Editing a nanobody against Arabidopsis thaliana protein yippee-like At3g55890

Target sequence: MGRVFMVDLEGNIYICKLCKTHLSTDQDIMSKSFQCKNGRAYLFNNVVNVSVGEKEDRMMITGLHNVVDIFCVGCGSNVGWKYEFAHEKSQKYKEGKSVLELYKISGPHDSNDLVSDGDDA

Starting nanobody, numbered sequentially: QLQLVESGGGLVQAGGSLRLSCTASGSPDLMGWFRQGPGKEREFVAVIRWNGDSSYYVDSVKGRFTISRDNAKNTLYLQMNSLKSEDTAVYYCAARNEYYSGGSTYWGKGTRVTVSS

Here is the predicted structure of the unmutated complex.
Amino acid sequence: MGRVFMVDLEGNIYICKLCKTHLSTDQDIMSKSFQCKNGRAYLFNNVVNVSVGEKEDRMMITGLHNVVDIFCVGCGSNVGWKYEFAHEKSQKYKEGKSVLELYKISGPHDSNDLVSDGDDA
Amino acid sequence: QLQLVESGGGLVQAGGSLRLSCTASGSPDLMGWFRQGPGKEREFVAVIRWNGDSSYYVDSVKGRFTISRDNAKNTLYLQMNSLKSEDTAVYYCAARNEYYSGGSTYWGKGTRVTVSS
């Protein structure tokens, strides 16, 4: 019964820091070059076990995007956002992908593996 | 509660230049310019990060427009050179204090730019 609404991931996983719900894997990382106000973030190809908030247009350093906030289904914590639409051609690769903020999650090595000096968001 | 007031719009001939200003009542994390031409949707023009030189432009204005900030005056600028009739629009200053969730985009009331051929 508890697995009706949750996916169990295998391998090198990222989990919600508060409730340990599985969110994504190392293999799903598309970019480590994202920055948020509270620290770094990773762009993931696929994120599971999240619910979505309301769609909104949000100004980001790379232009206007339509996004939804995403929330851990285990505890309700906001863990990042998902790109629904990118207005700029160069940013279209983000559509359907999700950003997880590193201070909200725990990774497989729990390390500060540094990413490039990228300034994506 | 963040207030944005644009100025500097006007009538200018094609090939000319114009400088827009936007004064903010605080120090947001991001500021930018959007525009809405007649019968068109509002479109992104340029954005700059408050604490650095990171900026980004829509392709149609690259090399012609320059976004900048004077943080001491809480003022955003858009230097528009080599203006074209396609640049005719109401230009809106925009700002955002949080750049993932819980933050809102604040908008000015706009300043009209008309480029005559």
């Amino acid at each position: 019964m508890g697995r009706v609404f949750m996916v169990d991931l295998e391998g090198n996983i990222y989990i919600c820091k508060l409730c340990k719900t599985h969110l994504s894997t190392d293999q799903d990382i598309m970019s480590k070059s994202f920055q948020c106000k509270n620290g770094r973030a990773y762009l993931f190809n696929n994120v599971v076990n999240v619910s979505v908030g309301e769609k909104e247009d949000r100004m980001m350093i790379t232009g206007l995007h339509n996004v939804v906030d995403i929330f851990c289904v285990g505890c309700g914590s906001n863990v990042g956002w998902k790109y629904e639409f990118a207005h700029e051609k160069s940013q279209k690769y983000k559509e359907g992908k999700s950003v997880l903020e590193l201070y909200k999650i725990s990774g497989p090595h729990d390390s500060n593996d540094l990413v490039s000096d990228g300034d994506d968001a | 509660q963040l207030q944005l007031v644009e100025s500097g719009g006007g009538l200018v001939q094609a090939g000319g230049s114009l400088r827009l200003s936007c004064t903010a009542s605080g120090s947001p994390d991001l500021m930018g310019w959007f525009r809405q031409g007649p019968g068109k949707e509002r479109e992104f023009v340029a954005v700059i990060r408050w604490n650095g030189d990171s900026s980004y432009y829509v392709d149609s204005v690259k090399g012609r427009f320059t976004i900048s900030r004077d943080n001491a005056k809480n003022t955003l600028y858009l230097q528009m050179n080599s203006l074209k009739s396609e640049d005719t629009a109401v230009y809106y200053c925009a700002a955002r204090n949080e750049y993932y969730s819980g933050g809102s985009t604040y908008w000015g009331k706009g300043t009209r730019v008309t480029v005559s051929s």

All structures and binding effects described here were computed, and would need experiments to confirm them.

The first trial made Y56K at the end of the binder's CDR2 loop. The starting design could not be placed reliably on the target, so Tyr56 had no assignable contacts. In the Y56K variant, predicted recognition of the target was better, and it became the template, the best design so far and the base for further edits. Lys56 rested against target Ile61, where a slimmer side chain may have fitted more easily than a ring.

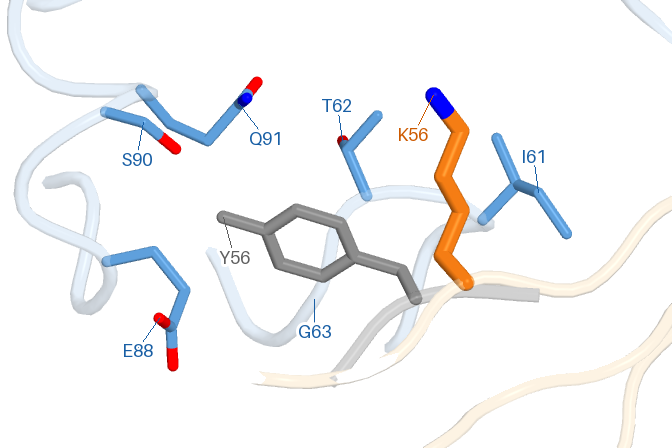
Y56K is shown near target Ile61, Thr62 and Glu88, with the old side chain gray, the new one orange and target residues blue. Each close-up shows one of several predicted models, with close polar atoms joined by dashes; only those that persist from model to model count as bonds in the text.

T105N changed a CDR3 threonine that hydrogen-bonded to the backbone of target Met59. Once it was in the sequence, predicted affinity was far higher, and the edit was kept. Asn105 bonded to the backbone of both Asp57 and Met59 in a target strand, plausibly because its amide reached further than a hydroxyl. The binder also shifted, giving up some contacts while its Arg96 and Glu98 gained salt bridges to target Glu56 and Lys37, respectively.

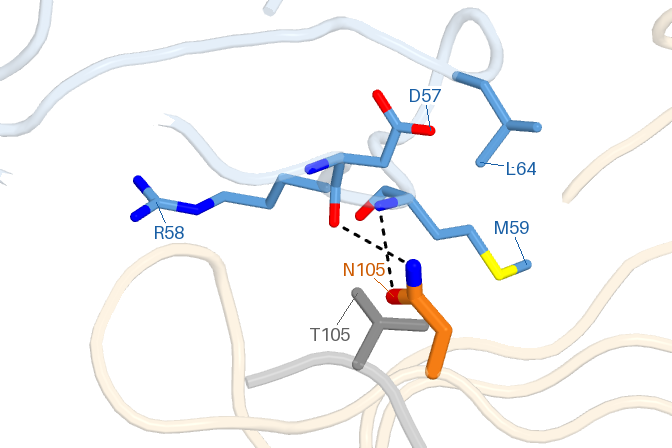
T105N is shown beside target Asp57, Arg58, Met59 and Leu64.

L30F replaced a CDR1 leucine nestled against target Met59, Met60 and Ile61. When evaluated, the edit badly hurt modelled binding and was dropped. No dependable binding position remained, suggesting that the rigid ring was too bulky for this hydrophobic patch.

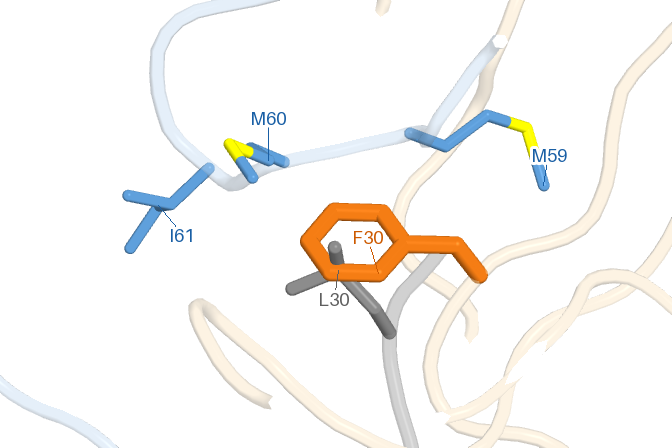
L30F is shown with target Met59, Met60 and Ile61.

I48Y altered a CDR2 isoleucine that only grazed target Ile61. When it was tried, computed binding fell steeply, so the template stood. The complex became uncertain, which so slight a contact did not explain. This position usually faces a nanobody's core, so tyrosine may have distorted the loop.

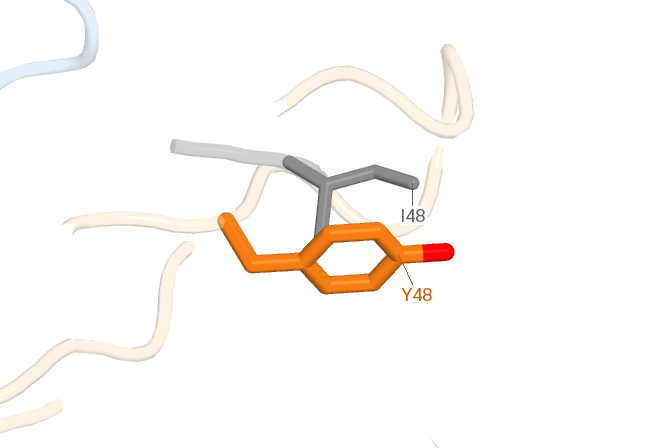
I48Y is shown with no target residue near enough to draw.

D29N removed the charge from a CDR1 aspartate that brushed target Lys37. The prediction was that it greatly weakened binding, and Asp29 stayed. The variant had no reliable placement. Lost attraction to the lysine may have contributed, but the faint contact did not account for so large an effect.

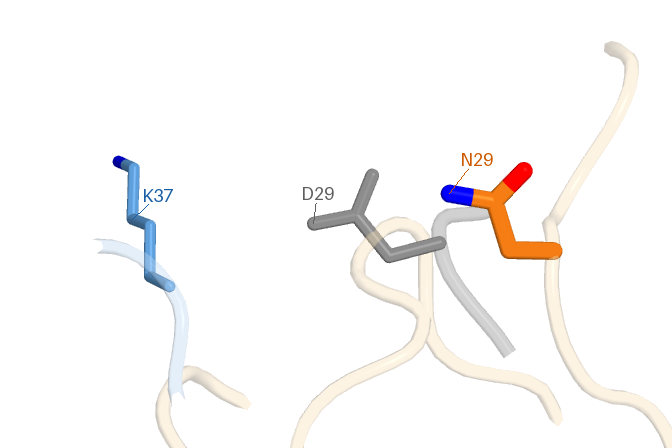
D29N is shown beside target Lys37.

Y99E replaced a CDR3 tyrosine that lay against target Lys37. This edit was predicted to strengthen binding and joined the template. Glu99 only skimmed target Gln35, Cys36, Lys37, Arg58 and Met59, while binder Arg49 gained contact with target Ile61. A negative charge probably suited the nearby lysine and arginine.

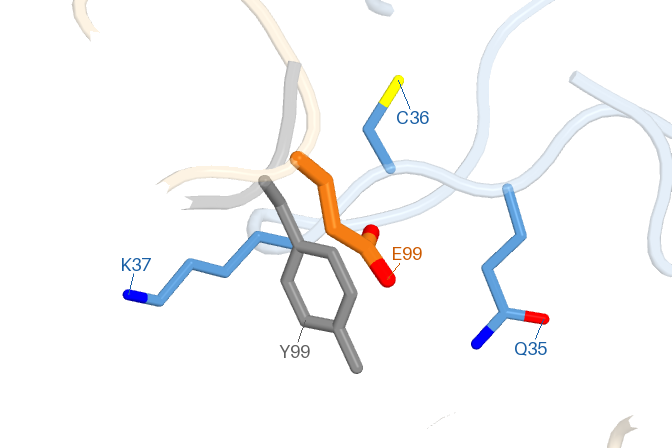
Y99E is shown with target Gln35, Cys36 and Lys37.

R49V changed a CDR2 arginine that leaned on target Ile61 and formed a salt bridge with target Asp119. In this variant, modelled recognition was far poorer, and the edit was discarded. No trustworthy complex emerged, perhaps because valine offered neither arginine's reach nor its charge.

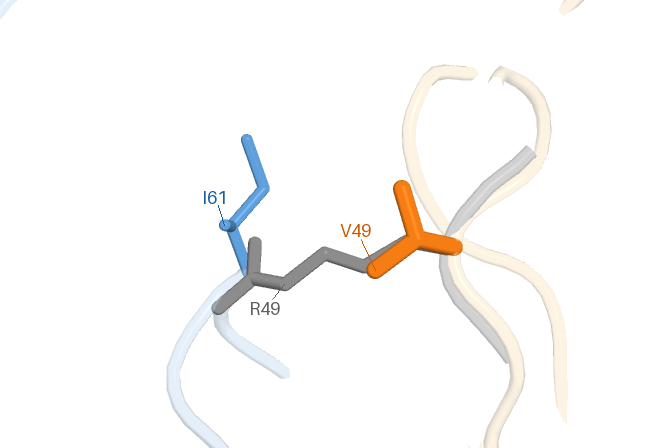
R49V is shown near target Ile61, with the earlier binder superimposed on the new pose.

L30I revisited binder Leu30, which now touched target Met59 and Met60. With isoleucine in place, expected affinity was lower, so leucine remained. Ile30 touched the same methionines, but despite gains elsewhere, binder Phe34 lost target Gly63 and Leu64, and binder Val47 lost target Met59. Together with L30F, this suggested that leucine's shape mattered beyond its hydrophobicity.

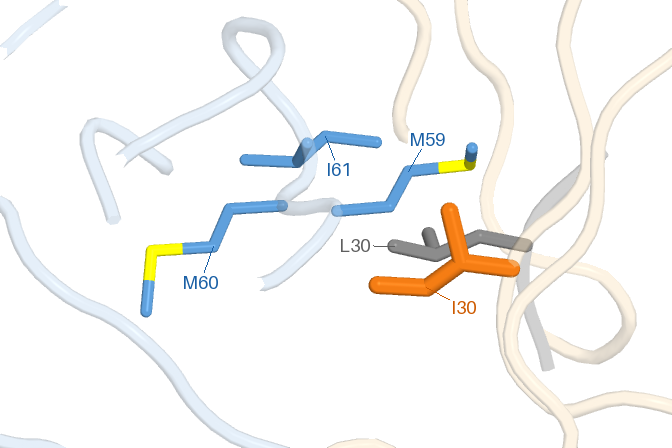
L30I is shown with target Met59, Met60 and Ile61.

Y100R replaced a CDR3 tyrosine that hydrogen-bonded to the backbone of target Gln35 and rested on target Cys36, Met60 and Trp81. On evaluation, the edit helped predicted binding and was carried forward. Arg100 hydrogen-bonded to target Asn78 and Tyr103 and formed a salt bridge with target Glu101, though it lay near the target's positive Lys104. The benefit could have come from these partners or simply from removing the ring.

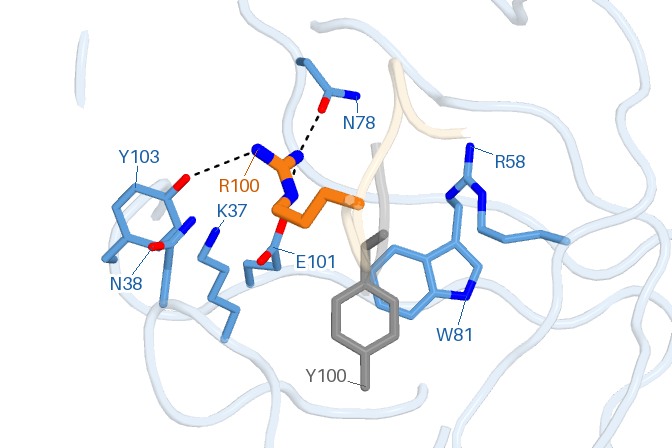
Y100R is shown among target Asn78, Trp81, Glu101 and Tyr103.

D29Y returned to binder Asp29, by now pressed against target Lys37 in a salt bridge. With tyrosine tried there, binding dipped slightly in the model, and the template was unchanged. Tyr29 made only glancing contact with the lysine. The lost charge pair could explain this small cost, but not why asparagine had fared so much worse on an earlier template.

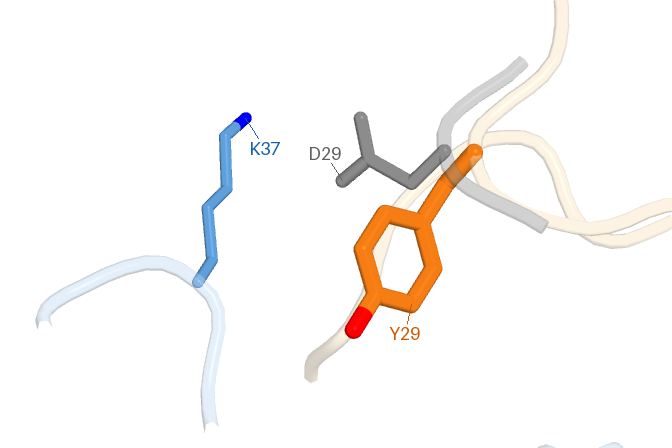
D29Y is shown beside target Lys37.

S101N enlarged a CDR3 serine in light contact with target Arg58, Asp69 and Asn78. The estimate was that it weakened binding, so it was set aside. Asn101 found no lasting partner. Binder Arg49 gained contacts, but binder Glu98 and Glu99 lost their bonds to target Lys37, suggesting that the larger side chain disturbed the loop.

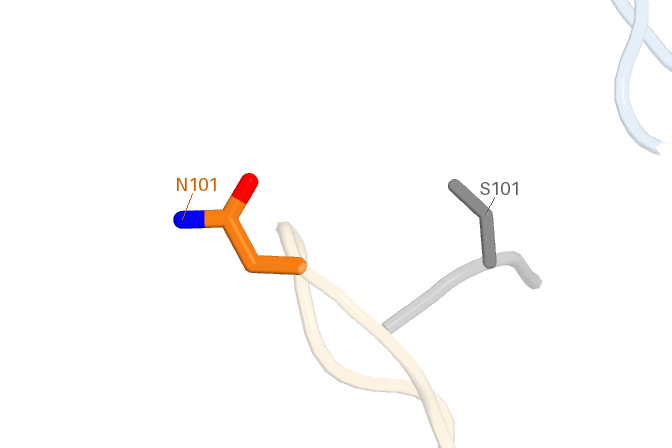
S101N is shown with the earlier binder superimposed on the new pose and no target residue near enough to draw.

R100I exchanged the binder arginine that engaged target Asn78, Glu101 and Tyr103. This edit left computed binding about as it was, and the template retained Arg100. Ile100 touched the target only lightly, including at Trp81 and Glu101, while binder Lys56 paired with target Asp119 and binder Ser101 bonded to target Asp69. Either these gains compensated, or removing tyrosine had mattered more than adding arginine.

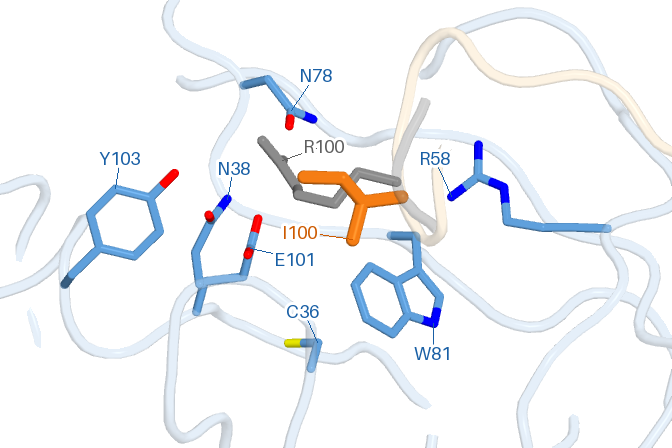
R100I is shown among target Cys36, Asn38, Arg58, Trp81 and Glu101.

R96M changed the CDR3 arginine that paired with target Glu56 and lay along target Met59 and the like-charged Arg58. In the R96M variant, predicted recognition was much poorer, and Arg96 was retained. The binder could no longer be placed with confidence. Methionine kept a long, flexible chain, so the missing charge was the likely cause.

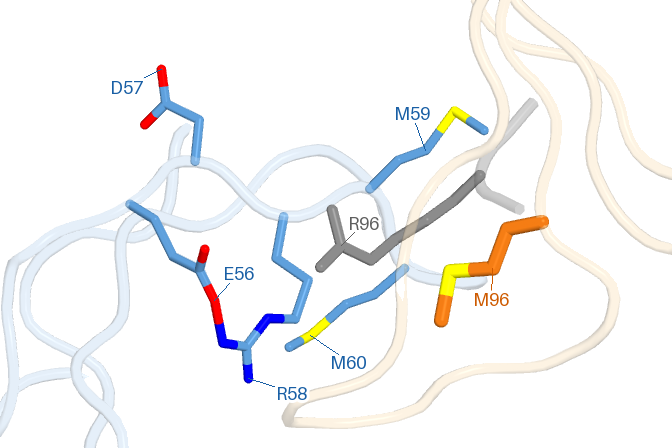
R96M is shown beside target Glu56, Arg58 and Met59.

V47I added a carbon to the valine at the start of CDR2, which sat against target Met59 and Ile61. Once it was introduced, modelled affinity was lower, and valine stayed. Ile47 kept both partners, but amid other rearrangements binder Phe34 lost target Gly63 and binder Glu98 lost its salt bridge to target Lys37. The extra bulk may have nudged an already snug interface apart.

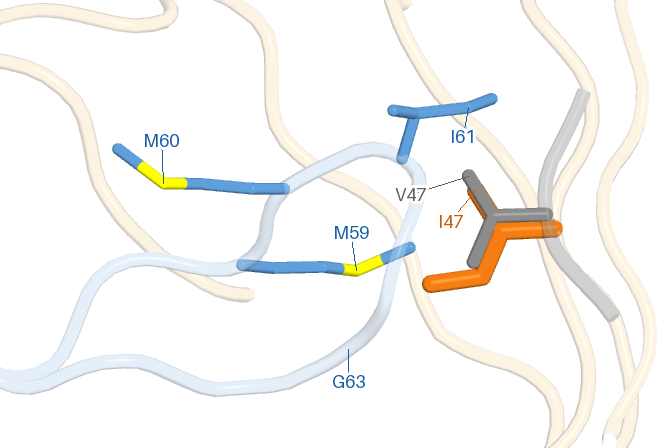
V47I is shown with target Met59, Met60, Ile61 and Gly63.

K56T shortened the binder lysine resting on target Ile61. When assessed, it neither clearly helped nor hurt predicted binding, and the template kept Lys56. Thr56 still touched that isoleucine and added a hydrogen bond to its backbone, while binder Asn105 lost its packing against target Met59. Positive charge therefore seemed unnecessary at position 56.

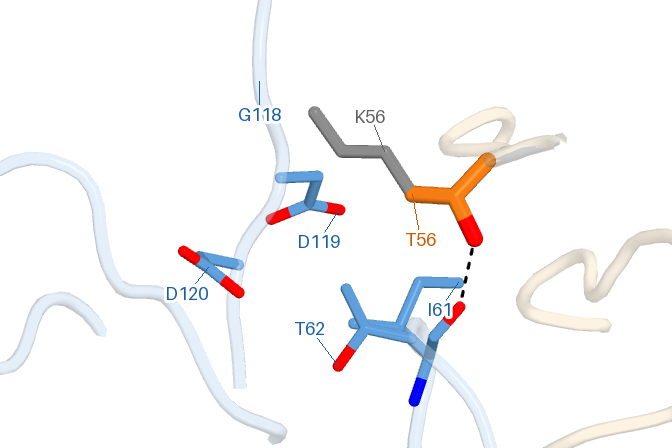
K56T is shown near target Ile61, Thr62, Asp119 and Asp120.

R96E reversed the charge of binder Arg96, the partner of target Glu56 and neighbour of target Arg58 and Met59. When this was tried, computed binding dropped sharply, and the edit was rejected. No reliable arrangement was found. Glutamate would be expected to repel target Glu56, and together with R96M this pointed to the importance of the salt bridge.

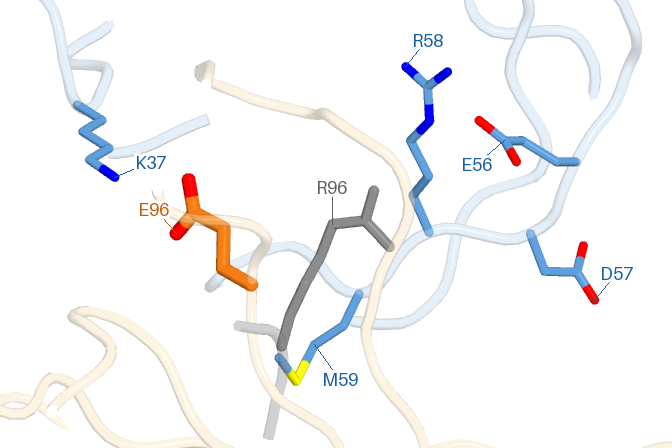
R96E is shown with target Lys37, Glu56, Arg58 and Met59.

The best design overall was Y56K+Y99E+Y100R+T105N, with a confidently modelled interface and far better predicted binding than the start.

Final sequence: QLQLVESGGGLVQAGGSLRLSCTASGSPDLMGWFRQGPGKEREFVAVIRWNGDSSKYVDSVKGRFTISRDNAKNTLYLQMNSLKSEDTAVYYCAARNEERSGGSNYWGKGTRVTVSS

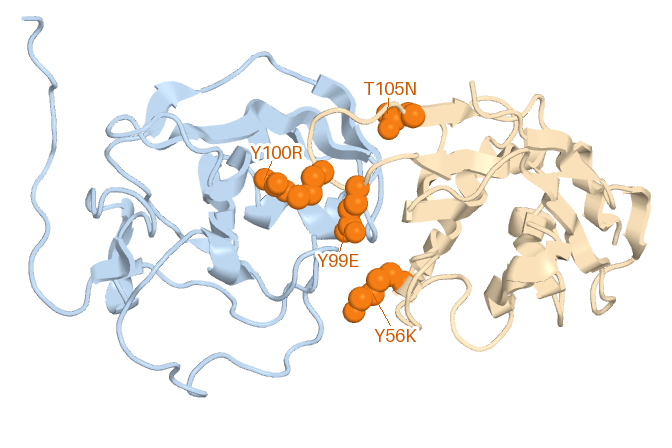
The whole final complex is shown with the target pale blue, the binder pale orange and the side chains changed from the start as orange spheres.

The predictions favored a binder that closely covered the target stretch from Met59 to Leu64. Binder Leu30, Phe34, Phe44, Val47, Ala94 and Trp107 supplied that hydrophobic surface, although only positions 30 and 47 were tested. Polar contacts surrounded it: binder Asn105 held the backbone of target Asp57 and Met59, binder Arg96 paired with target Glu56, and the binder's long Arg49 reached target Gln35 and Ile61. Acidic side chains at binder positions 29, 98 and 99 complemented target Lys37.

Binder positions 56 and 100 were more permissive, with lysine or threonine serving at the first and arginine or isoleucine at the second. The predictions argued against tyrosine at binder positions 48, 56, 99 and 100, added bulk at 30, 47 and 101, altered branching at 30, and giving up Asp29, Arg49 or Arg96.